Workshop notes: fitting a small helical binder to a bacterial DUF4440 domain

The surface to be covered is a broad patch of neighbouring strands, edged by loops, on a bacterial DUF4440 domain-containing protein. It mixes greasy and aromatic side chains with polar and charged ones, so a binder has to satisfy both kinds. The binder is a 64-residue minibinder made of three helices. Everything here, structures and outcomes alike, is computed by a model; nothing has been measured.

Target sequence: MRQSKIPLGSGGLAAFVGRSLSMNDIYKINVAKTEFREAYNTGDVDRLLAVFAYEGFTSMFEGGPSQFGGRARSSLRDEAAKLFADCSVQLSLIIIDIVVQGSTAYDYGWHEFTLSPKDGGEPIRKRLRYFELWSKDPSDEWKITLHINNQDVREELGGSVSHWFLGEEHSATVN
Starting binder sequence: MSESEEIFDKLAAKFEGENDPYLRSALKGLRRFVKKSKYEFSREEILEMLLAAREAVRERKRRE

This is the structural model for those sequences.
């Protein structure tokens, strides 16, 4: 049996204390997700990296291999820096669910990107389905420890952006 | 039940034997992600998800 992790209207509002504790963690995760969104929207690499666990995280971005620890962080840094140098980015979050279980949590949904090339080319729109895992660190802050995404099979717009997080150029477009 | 869900359940059984509540939580979330995704995951992709989740949990343990 599944219920929403935003507990408005559920269960007759019985567990006020439990609801308050859960809302605090959900609130903190939503703040971190806002930082994630705004890092893309302002082209801020350090702000983006700050949402991820400092000592390491695992990434599985569409088009590339799983990466761990410092390699995941340095790869994300390099790819985000390249993206922000080439494009203005607008990211919208579509969050299906946030589930908190003690000091871990997960959420999933869609990320909708609009990439506007700074050289004046046509914007590229991309919808990625994502899953991410969170852990509460010793400072009581929620950080991403796992991020998985893939291209949604529904077509939104033309253009290929599946490799821009991973550093691998899609060979079909090289001349 | 999709082919992706069947492959997930078969492979995940090996990871669930670690009896770690954080890993169990991650696997539950991943299972739901696979179920709700319109994308059909290959066996290799599912294995990579499971390995990634286990590594993330192990990295967290090392910090504790």
């Amino acid at each position: 049996m599944r219920q929403s992790k935003i507990p408005l209207g559920s269960g007759g509002l019985a567990a006020f204390v439990g609801r308050s504790l859960s809302m605090n963690d959900i609130y903190k995760i939503n703040v971190a997700k806002t930082e994630f969104r705004e890092a893309y929207n302002t082209g801020d690499v350090d702000r983006l990296l700050a949402v991820f666990a400092y000592e390491g995280f695992t990434s599985m971005f569409e088009g590339g291999p799983s990466q761990f620890g410092g390699r995941a962080r340095s790869s994300l840094r390099d790819e985000a820096a390249k993206l922000f140098a080439d494009c203005s980015v607008q990211l919208s979050l579509i969050i299906i669910d946030i589930v908190v279980q003690g000091s871990t949590a997960y959420d999933y949904g869609w990320h909708e990107f609009t990439l506007s090339p700074k050289d004046g080319g046509e914007p590229i729109r991309k919808r990625l389905r994502y899953f991410e895992l969170w852990s509460k660190d010793p400072s009581d802050e929620w950080k991403i420890t796992l991020h998985i995404n893939n291209q949604d099979v529904r077509e939104e717009l033309g253009g290929s952006v599946s490799h821009w997080f991973l550093g691998e150029e899609h060979s079909a477009t090289v001349n | 039940m999709s082919e992706s869900e069947e492959i997930f359940d078969k492979l995940a059984a090996k990871f669930e034997g670690e009896n770690d509540p954080y890993l169990r939580s991650a696997l539950k979330g991943l299972r739901r992600f696979v179920k709700k995704s319109k994308y059909e995951f290959s066996r290799e992709e599912i294995l990579e998800m499971l390995l990634a989740a286990r590594e993330a949990v192990r990295e967290r343990k090392r910090r504790e």

On the target, the strands contribute residues such as M60, D97, Q101, T104, Y106, Y108, F131, L133 and N150, while the loops add E55, S66 and F68. The binder meets them mainly with helices 2 and 3. In helix 2, L30 and F33 lie against target F131, and R32 and K36 meet target Y108. In helix 3, E48 contacts target M60 and S66, and E55 sits against target F68. Each step below makes one or more swaps in the reference, the best design so far, which at first is the starting binder.

Problem: R to L at position 32, in the middle of helix 2, is paired with A to T at position 52, in helix 3. How does the binder respond to losing a charge at one site and gaining a small polar group at the other?

Solution: The pair is predicted to weaken binding, and the reference stays. In the reference, R32 lies against target Y108, and A52 only grazes target T58, S66, F68 and L146. The model can't place the variant reliably, so there are no new contacts to read. The result can't be divided between the two swaps.

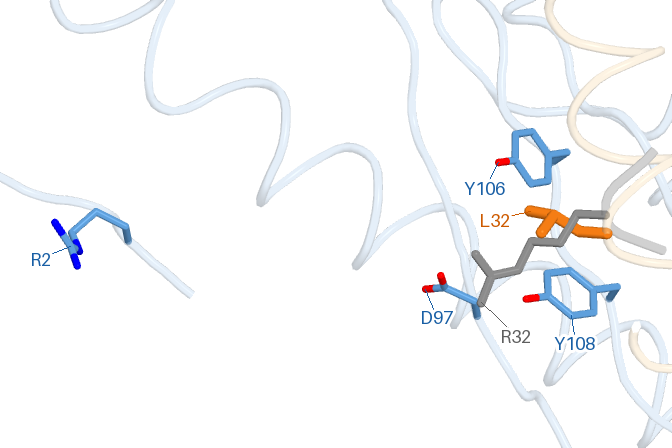
R to L at position 32, with the old side chain in gray, the new one in orange and target residues R2, D97, Y106 and Y108 in blue. The close-ups each come from a single predicted structure, whose polar contacts are dashed; the discussion ignores those that don't recur across predictions.

Problem: Four swaps arrive together: L to N at position 30 in helix 2, S to P at position 37 in the following loop, and E to N at position 48 and E to K at position 55 in helix 3. Can the interface take so much change?

Solution: Predicted affinity decreases sharply, so the reference is kept. Before the swaps, L30 packs against target F131, S37 against R129 and E55 against F68, while E48 touches M60 and hydrogen-bonds to S66. No dependable pose replaces these contacts. Putting polar asparagine where leucine met a phenylalanine probably doesn't help, but any of the four could be to blame.

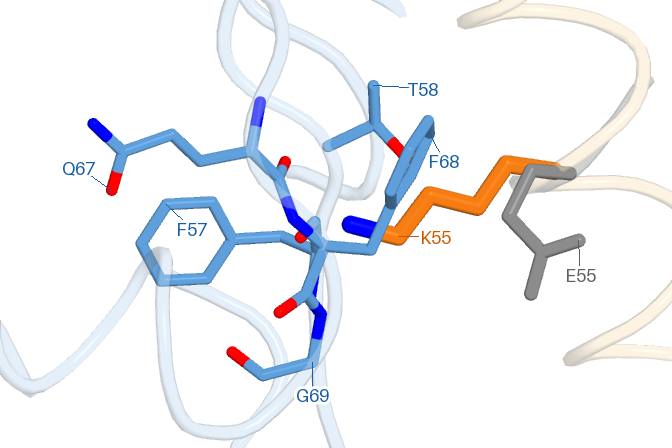
E to K at position 55, laid onto the earlier design's pose, with target residues F57, T58, Q67, F68 and G69.

Problem: E to H at position 55 is tried alone. What does a ring do here in place of an acidic chain?

Solution: This single swap is predicted to strengthen binding by a large margin, and H55 joins the reference. Both the old glutamate and the new histidine rest on target F68. An aromatic ring is likely a better neighbour for phenylalanine than a charged carboxylate. Binder E48 also gains a hydrogen bond to the backbone of target S66.

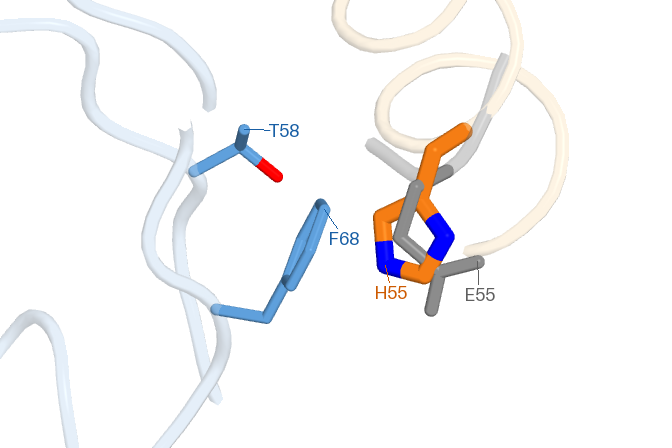
E to H at position 55, with target residues T58 and F68.

Problem: L to W at position 30 in helix 2 comes with E to I at position 48 in helix 3. Would bulkier or greasier side chains serve better?

Solution: No: the pair is predicted to weaken binding greatly, and the reference is unchanged. L30 had packed on target F131, while E48 had touched M60 and hydrogen-bonded to S66, including its backbone. The variant's pose is too uncertain to show what replaces them. Isoleucine's side chain can't form hydrogen bonds, which may be part of the loss, though the tryptophan could matter as much.

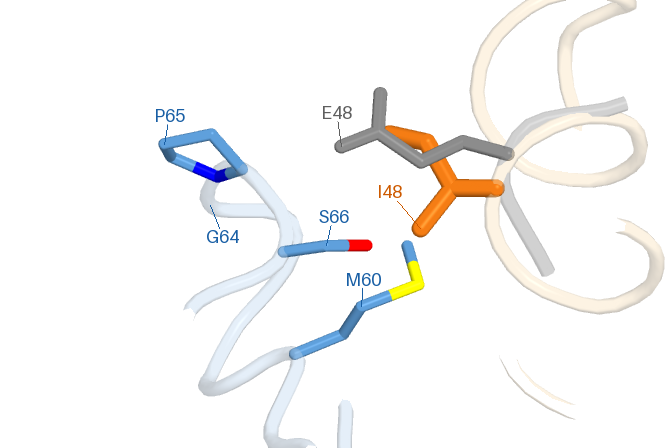
E to I at position 48, laid onto the earlier design's pose, with target residues M60, G64, P65 and S66.

Problem: K to R at position 28 and R to F at position 32 change helix 2, while E to L at position 48 and A to P at position 52 change helix 3. Does the binder keep its seat?

Solution: It doesn't, and predicted affinity falls steeply; the reference stays. The whole pose shifts. R32 had a salt bridge with target D97 and packed on Y108, but F32 has no steady contact, and neither does R28. L48 now packs on target F68, and its backbone hydrogen-bonds to T58, in place of the glutamate's contacts with M60 and S66. P52 still only brushes the target, and H55 loses F68. Proline tends to disturb helices, so it may contribute, but the four swaps can't be separated.

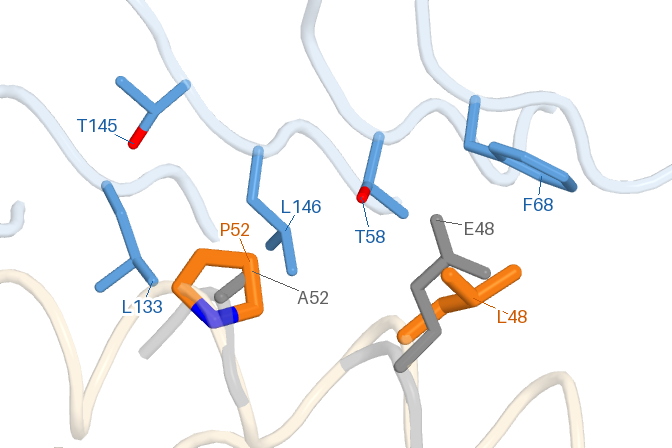
E to L at position 48 and A to P at position 52, with the old binder laid onto the new pose and target residues T58, F68, L133, T145 and L146.

Problem: Two swaps fall in the loop between helices 2 and 3: S to N at position 37 and Y to K at position 39. What can longer polar chains find there?

Solution: Together they are predicted to strengthen binding, and both enter the reference. S37 had packed on target R129; N37 keeps that and adds a hydrogen bond to N150. Y39 had only grazed N150, Q151 and V153, whereas K39 settles against N150. The polar side chains probably suit this polar edge, though neither swap was tested alone.

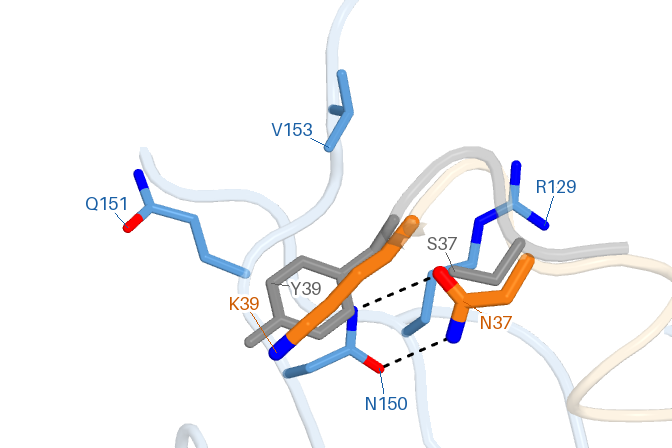
S to N at position 37 and Y to K at position 39, with target residues R129, N150, Q151 and V153.

Problem: S to A at position 25, in helix 2, removes a single hydroxyl group. Is it missed?

Solution: Predicted affinity decreases, so S25 stays in the reference. Serine and alanine both pack on target Q101. Nearby, Y22 loses its own packing on Q101, while H55 gains a hydrogen bond to target T58. These mixed changes don't clearly explain the drop.

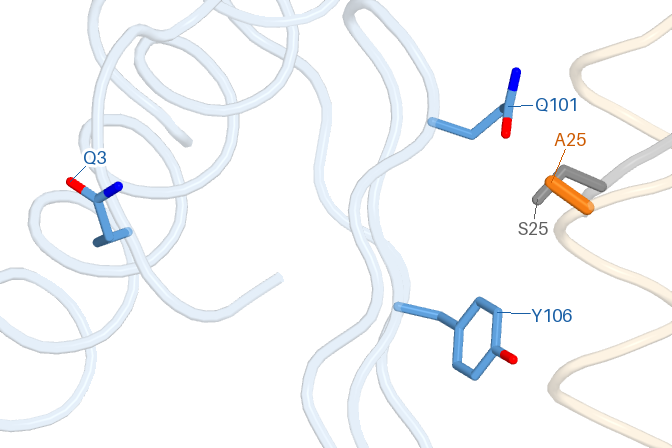
S to A at position 25, with target residues Q3, Q101 and Y106.

Problem: K to R at position 28, in helix 2, trades one positive charge for another. Does the larger head group find a partner?

Solution: Barely, and predicted affinity holds level, so the reference doesn't change. K28 has no steady contact with the target, and R28 only skims target Y106. With the charge kept and so little contact on either side, a flat result is unsurprising.

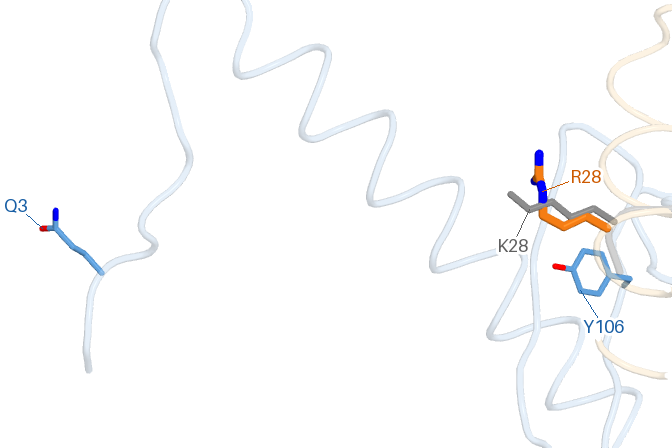
K to R at position 28, with target residues Q3 and Y106.

Problem: A to M at position 53, in helix 3, offers a longer greasy chain. Does more reach bring a gain?

Solution: Binding is predicted to stay about the same, and A53 remains in the reference. The alanine had lightly touched target L133 and L146, and M53 packs properly on L146. Binder A56 also reaches L146 and H55 bonds to target T58, but R63 loses a hydrogen bond to the backbone of target E55. The gains and the loss may roughly cancel.

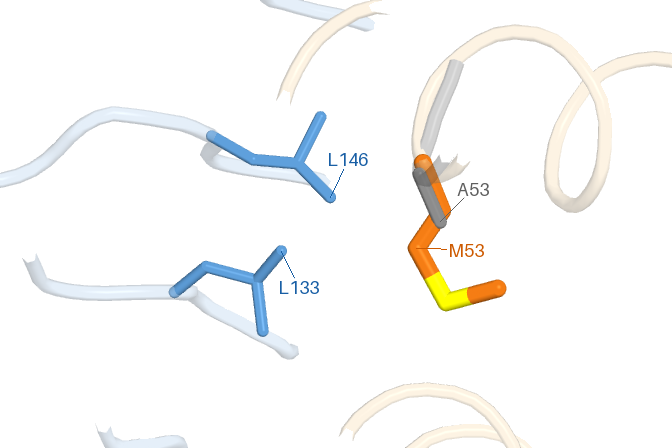
A to M at position 53, with target residues L133 and L146.

Problem: E to Y at position 64 changes the binder's last residue, beyond helix 3. Can an aromatic ring find something to hold at this end?

Solution: It finds a contact but no predicted benefit: affinity is essentially unchanged, and the reference stands. E64 had merely brushed target S103, while Y64 packs on target P138. A contact at the loose end of a chain may simply add little.

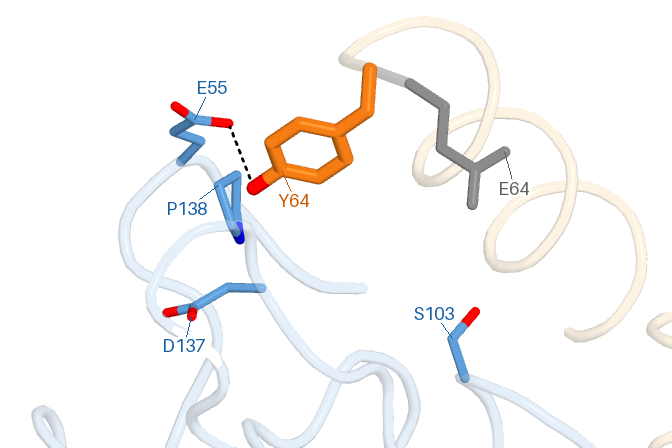
E to Y at position 64, with target residues E55, S103, D137 and P138.

Problem: S to E at position 25 returns to helix 2, this time with a longer, negatively charged chain. Is it tolerated?

Solution: Yes, with no real change in predicted affinity, so serine stays in the reference. E25 packs on target Q101 as S25 did, and Y22 again loses its contact with Q101. Because the alanine swap cost Y22 the same contact and did worse, that loss alone doesn't account for either result.

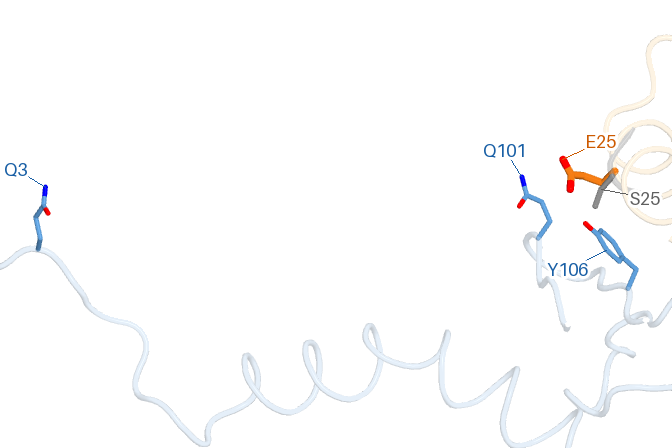
S to E at position 25, with target residues Q3, Q101 and Y106.

Problem: F to L at position 33 in helix 2 is combined with H to Y at position 55 in helix 3. One ring goes and another is exchanged; does the interface hold?

Solution: The pair is predicted to weaken binding severely, and the reference is retained. F33 had packed on target R129, Y130, F131 and I148, and H55 on target F68. The variant has no trustworthy pose to compare. Leucine lacks the flat ring that spanned those four residues, a plausible cause, but H55Y can't be cleared.

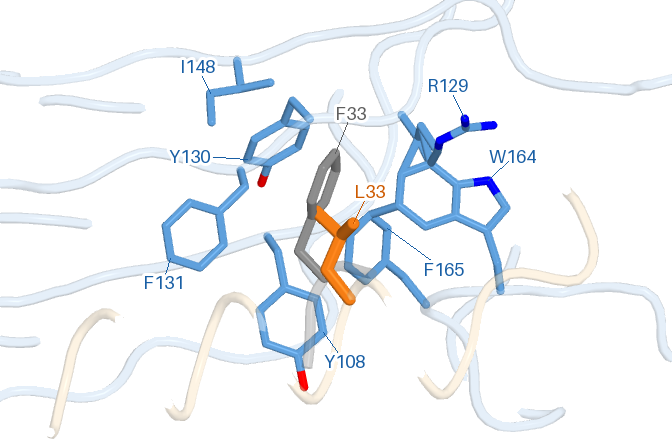
F to L at position 33, with target residues Y108, R129, Y130, F131, I148, W164 and F165.

Problem: E to D at position 48, in helix 3, keeps the acid but shortens its chain. Is the charge enough?

Solution: Not by this prediction: affinity decreases, and E48 stays. D48 still packs on target M60 and S66 and keeps one hydrogen bond to S66, but loses the one to that residue's backbone. The shorter chain probably reaches less well. Elsewhere R32 loses its salt bridge with target D97, and H55 its packing on F68.

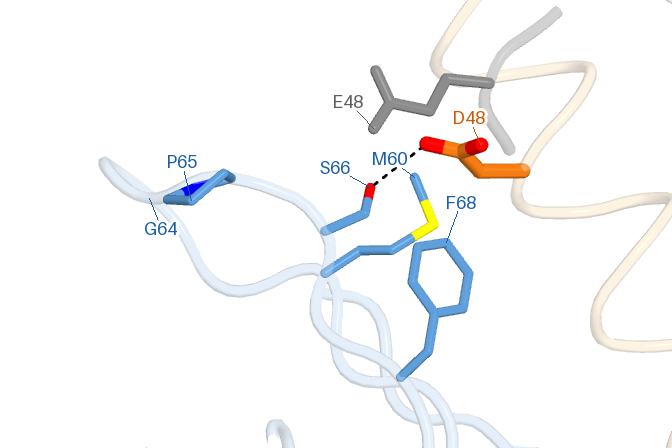
E to D at position 48, with target residues M60, G64, P65, S66 and F68.

Problem: Four swaps come at once: S to L at position 25 and F to Y at position 33 in helix 2, K to P at position 38 in the loop, and R to F at position 60 in helix 3. What is the net effect?

Solution: The set is predicted to strengthen binding, and all four swaps enter the reference. L25 now packs on target Q101, T104, A105 and Y106, where serine met only Q101. Y33 keeps all of the phenylalanine's packing and adds a hydrogen bond to N150. P38 packs on R129, which K38 barely touched. F60 still packs on T104 and S135 but gives up arginine's hydrogen bond to S103. The larger greasy side chain at position 25 may help, yet no swap was isolated.

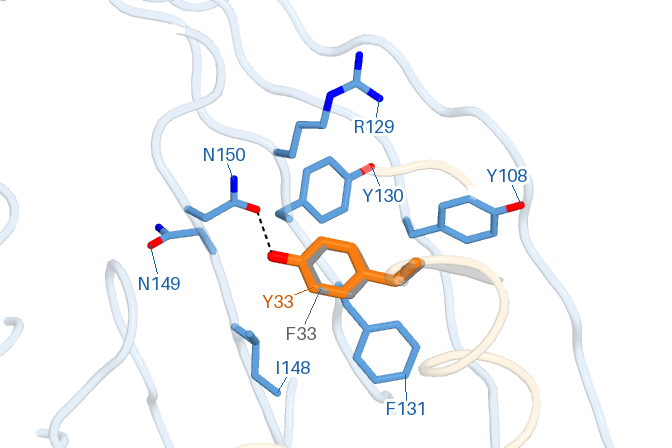
F to Y at position 33, with target residues Y108, R129, Y130, F131, I148, N149 and N150.

Problem: E to S at position 48 and R to M at position 63 both change helix 3. Can it manage without these two charges?

Solution: Predicted affinity drops heavily, and the reference is kept. E48 had packed on target M60 and S66 and hydrogen-bonded to S66; S48 scarcely meets M60. M63 still packs on target E55, as R63 did. Y22 also loses its contacts with target L133, W134 and T145. Serine is probably too short to stand in for glutamate, though the methionine may share the blame.

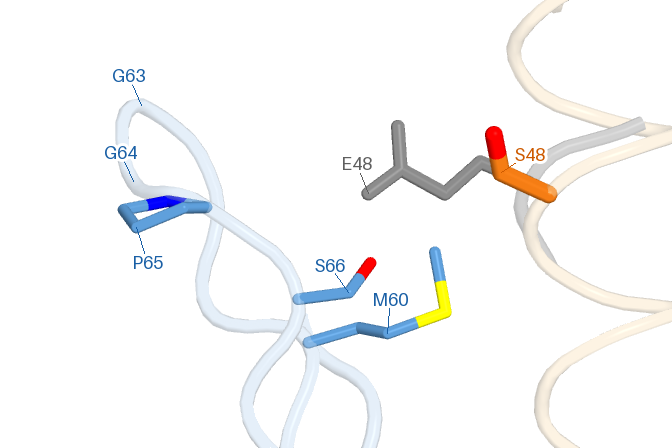
E to S at position 48, with target residues M60, G63, G64, P65 and S66.

Problem: Four swaps are spread along the chain: K to E at position 10 in helix 1, R to E at position 32 in helix 2, N to T at position 37 in the loop, and F to Y at position 60 in helix 3. Do they add up to anything?

Solution: Predicted affinity is about the same, so the reference stays. Position 10 makes no steady contact either way. E32 keeps the packing on target Y108 but loses R32's salt bridge with D97 and its hydrogen bonds to Y106 and Y108. T37 keeps R129 but not the hydrogen bond to N150, and Y60 packs on T104 and S135 just as F60 did. The contacts don't explain why these losses cost so little.

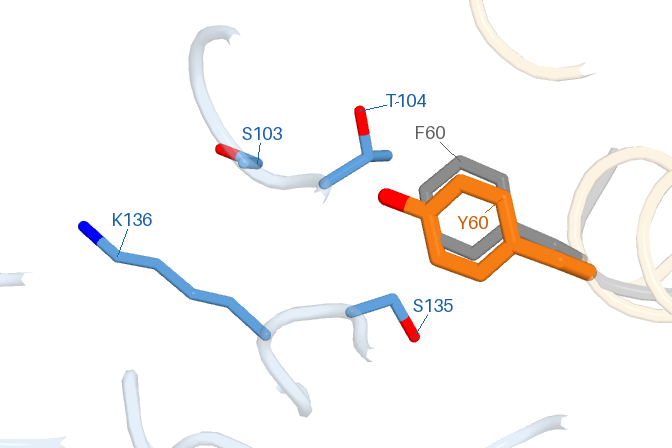
F to Y at position 60, with target residues S103, T104, S135 and K136.

Problem: Y to M at position 22 and R to A at position 32 both trim helix 2. How much do its polar contacts matter?

Solution: Less than they appear to: the pair leaves predicted affinity roughly level, and the reference is unchanged. M22 still packs on target T104 but loses L133 and the hydrogen bonds to T145 and the backbone of W134. A32 still touches Y108, without the salt bridge to D97. Again the contacts suggest a loss that the prediction doesn't show.

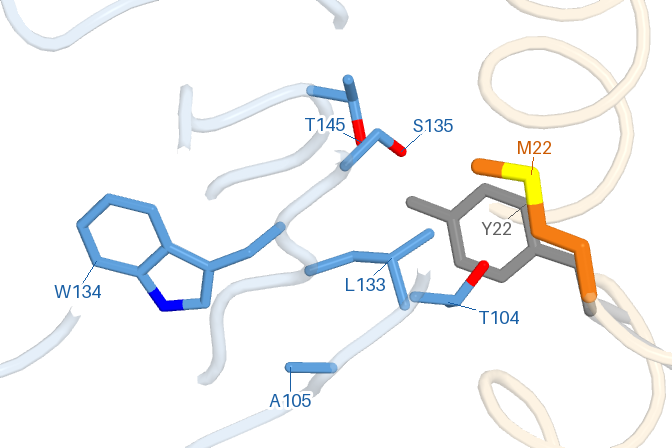
Y to M at position 22, with target residues T104, A105, L133, W134, S135 and T145.

The best design overall is therefore the reference that gained L25, Y33, P38 and F60, on top of H55, N37 and K39. It is predicted to bind far better than the starting binder.

Final binder sequence: MSESEEIFDKLAAKFEGENDPYLRLALKGLRRYVKKNPKEFSREEILEMLLAARHAVREFKRRE

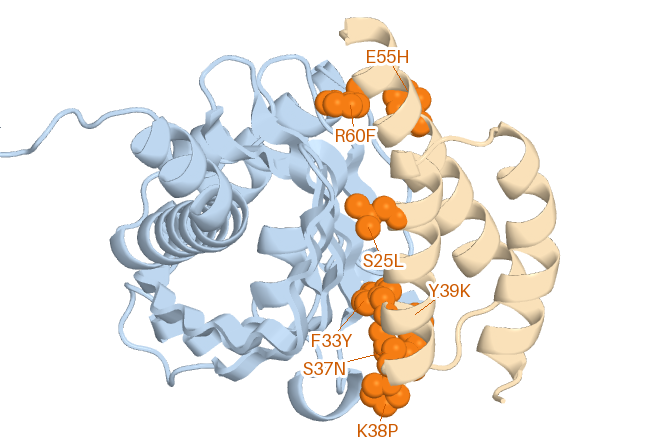
The whole final complex, with the target in pale blue, the binder in pale orange and the side chains that differ from the start as orange spheres.

What does this target want from a binder? The predictions favor glutamate at position 48 most consistently, facing target M60 and S66. Every replacement tried there did worse, including aspartate on its own; the others came with partner swaps. Position 55, against target F68, favors histidine over glutamate, the clearest single gain. Lysine and tyrosine there appeared only in weaker combinations.

Along helix 2, the predictions favor leucine at position 30 and an aromatic ring at position 33, both near target F131, though the evidence comes from combined swaps. At position 25, leucine belongs to a successful set, glutamate is neutral and alanine is worse. In the loop, asparagine at 37 and lysine at 39 improved the design as a pair, beside target R129 and N150. Proline at 38 and phenylalanine at 60 came in with a better set, so their own value is unknown.

Some caution is due at positions 22 and 32. Their contacts look rich, yet methionine at 22 and glutamate or alanine at 32 sat in sets that cost nothing clear, while leucine and phenylalanine at 32 sat in weaker ones. Single swaps at 28, 53 and 64 changed little, so effort there has small predicted return. What the predictions advise against is shortening or neutralizing E48, and, with less certainty, replacing L30 or putting threonine or proline at position 52.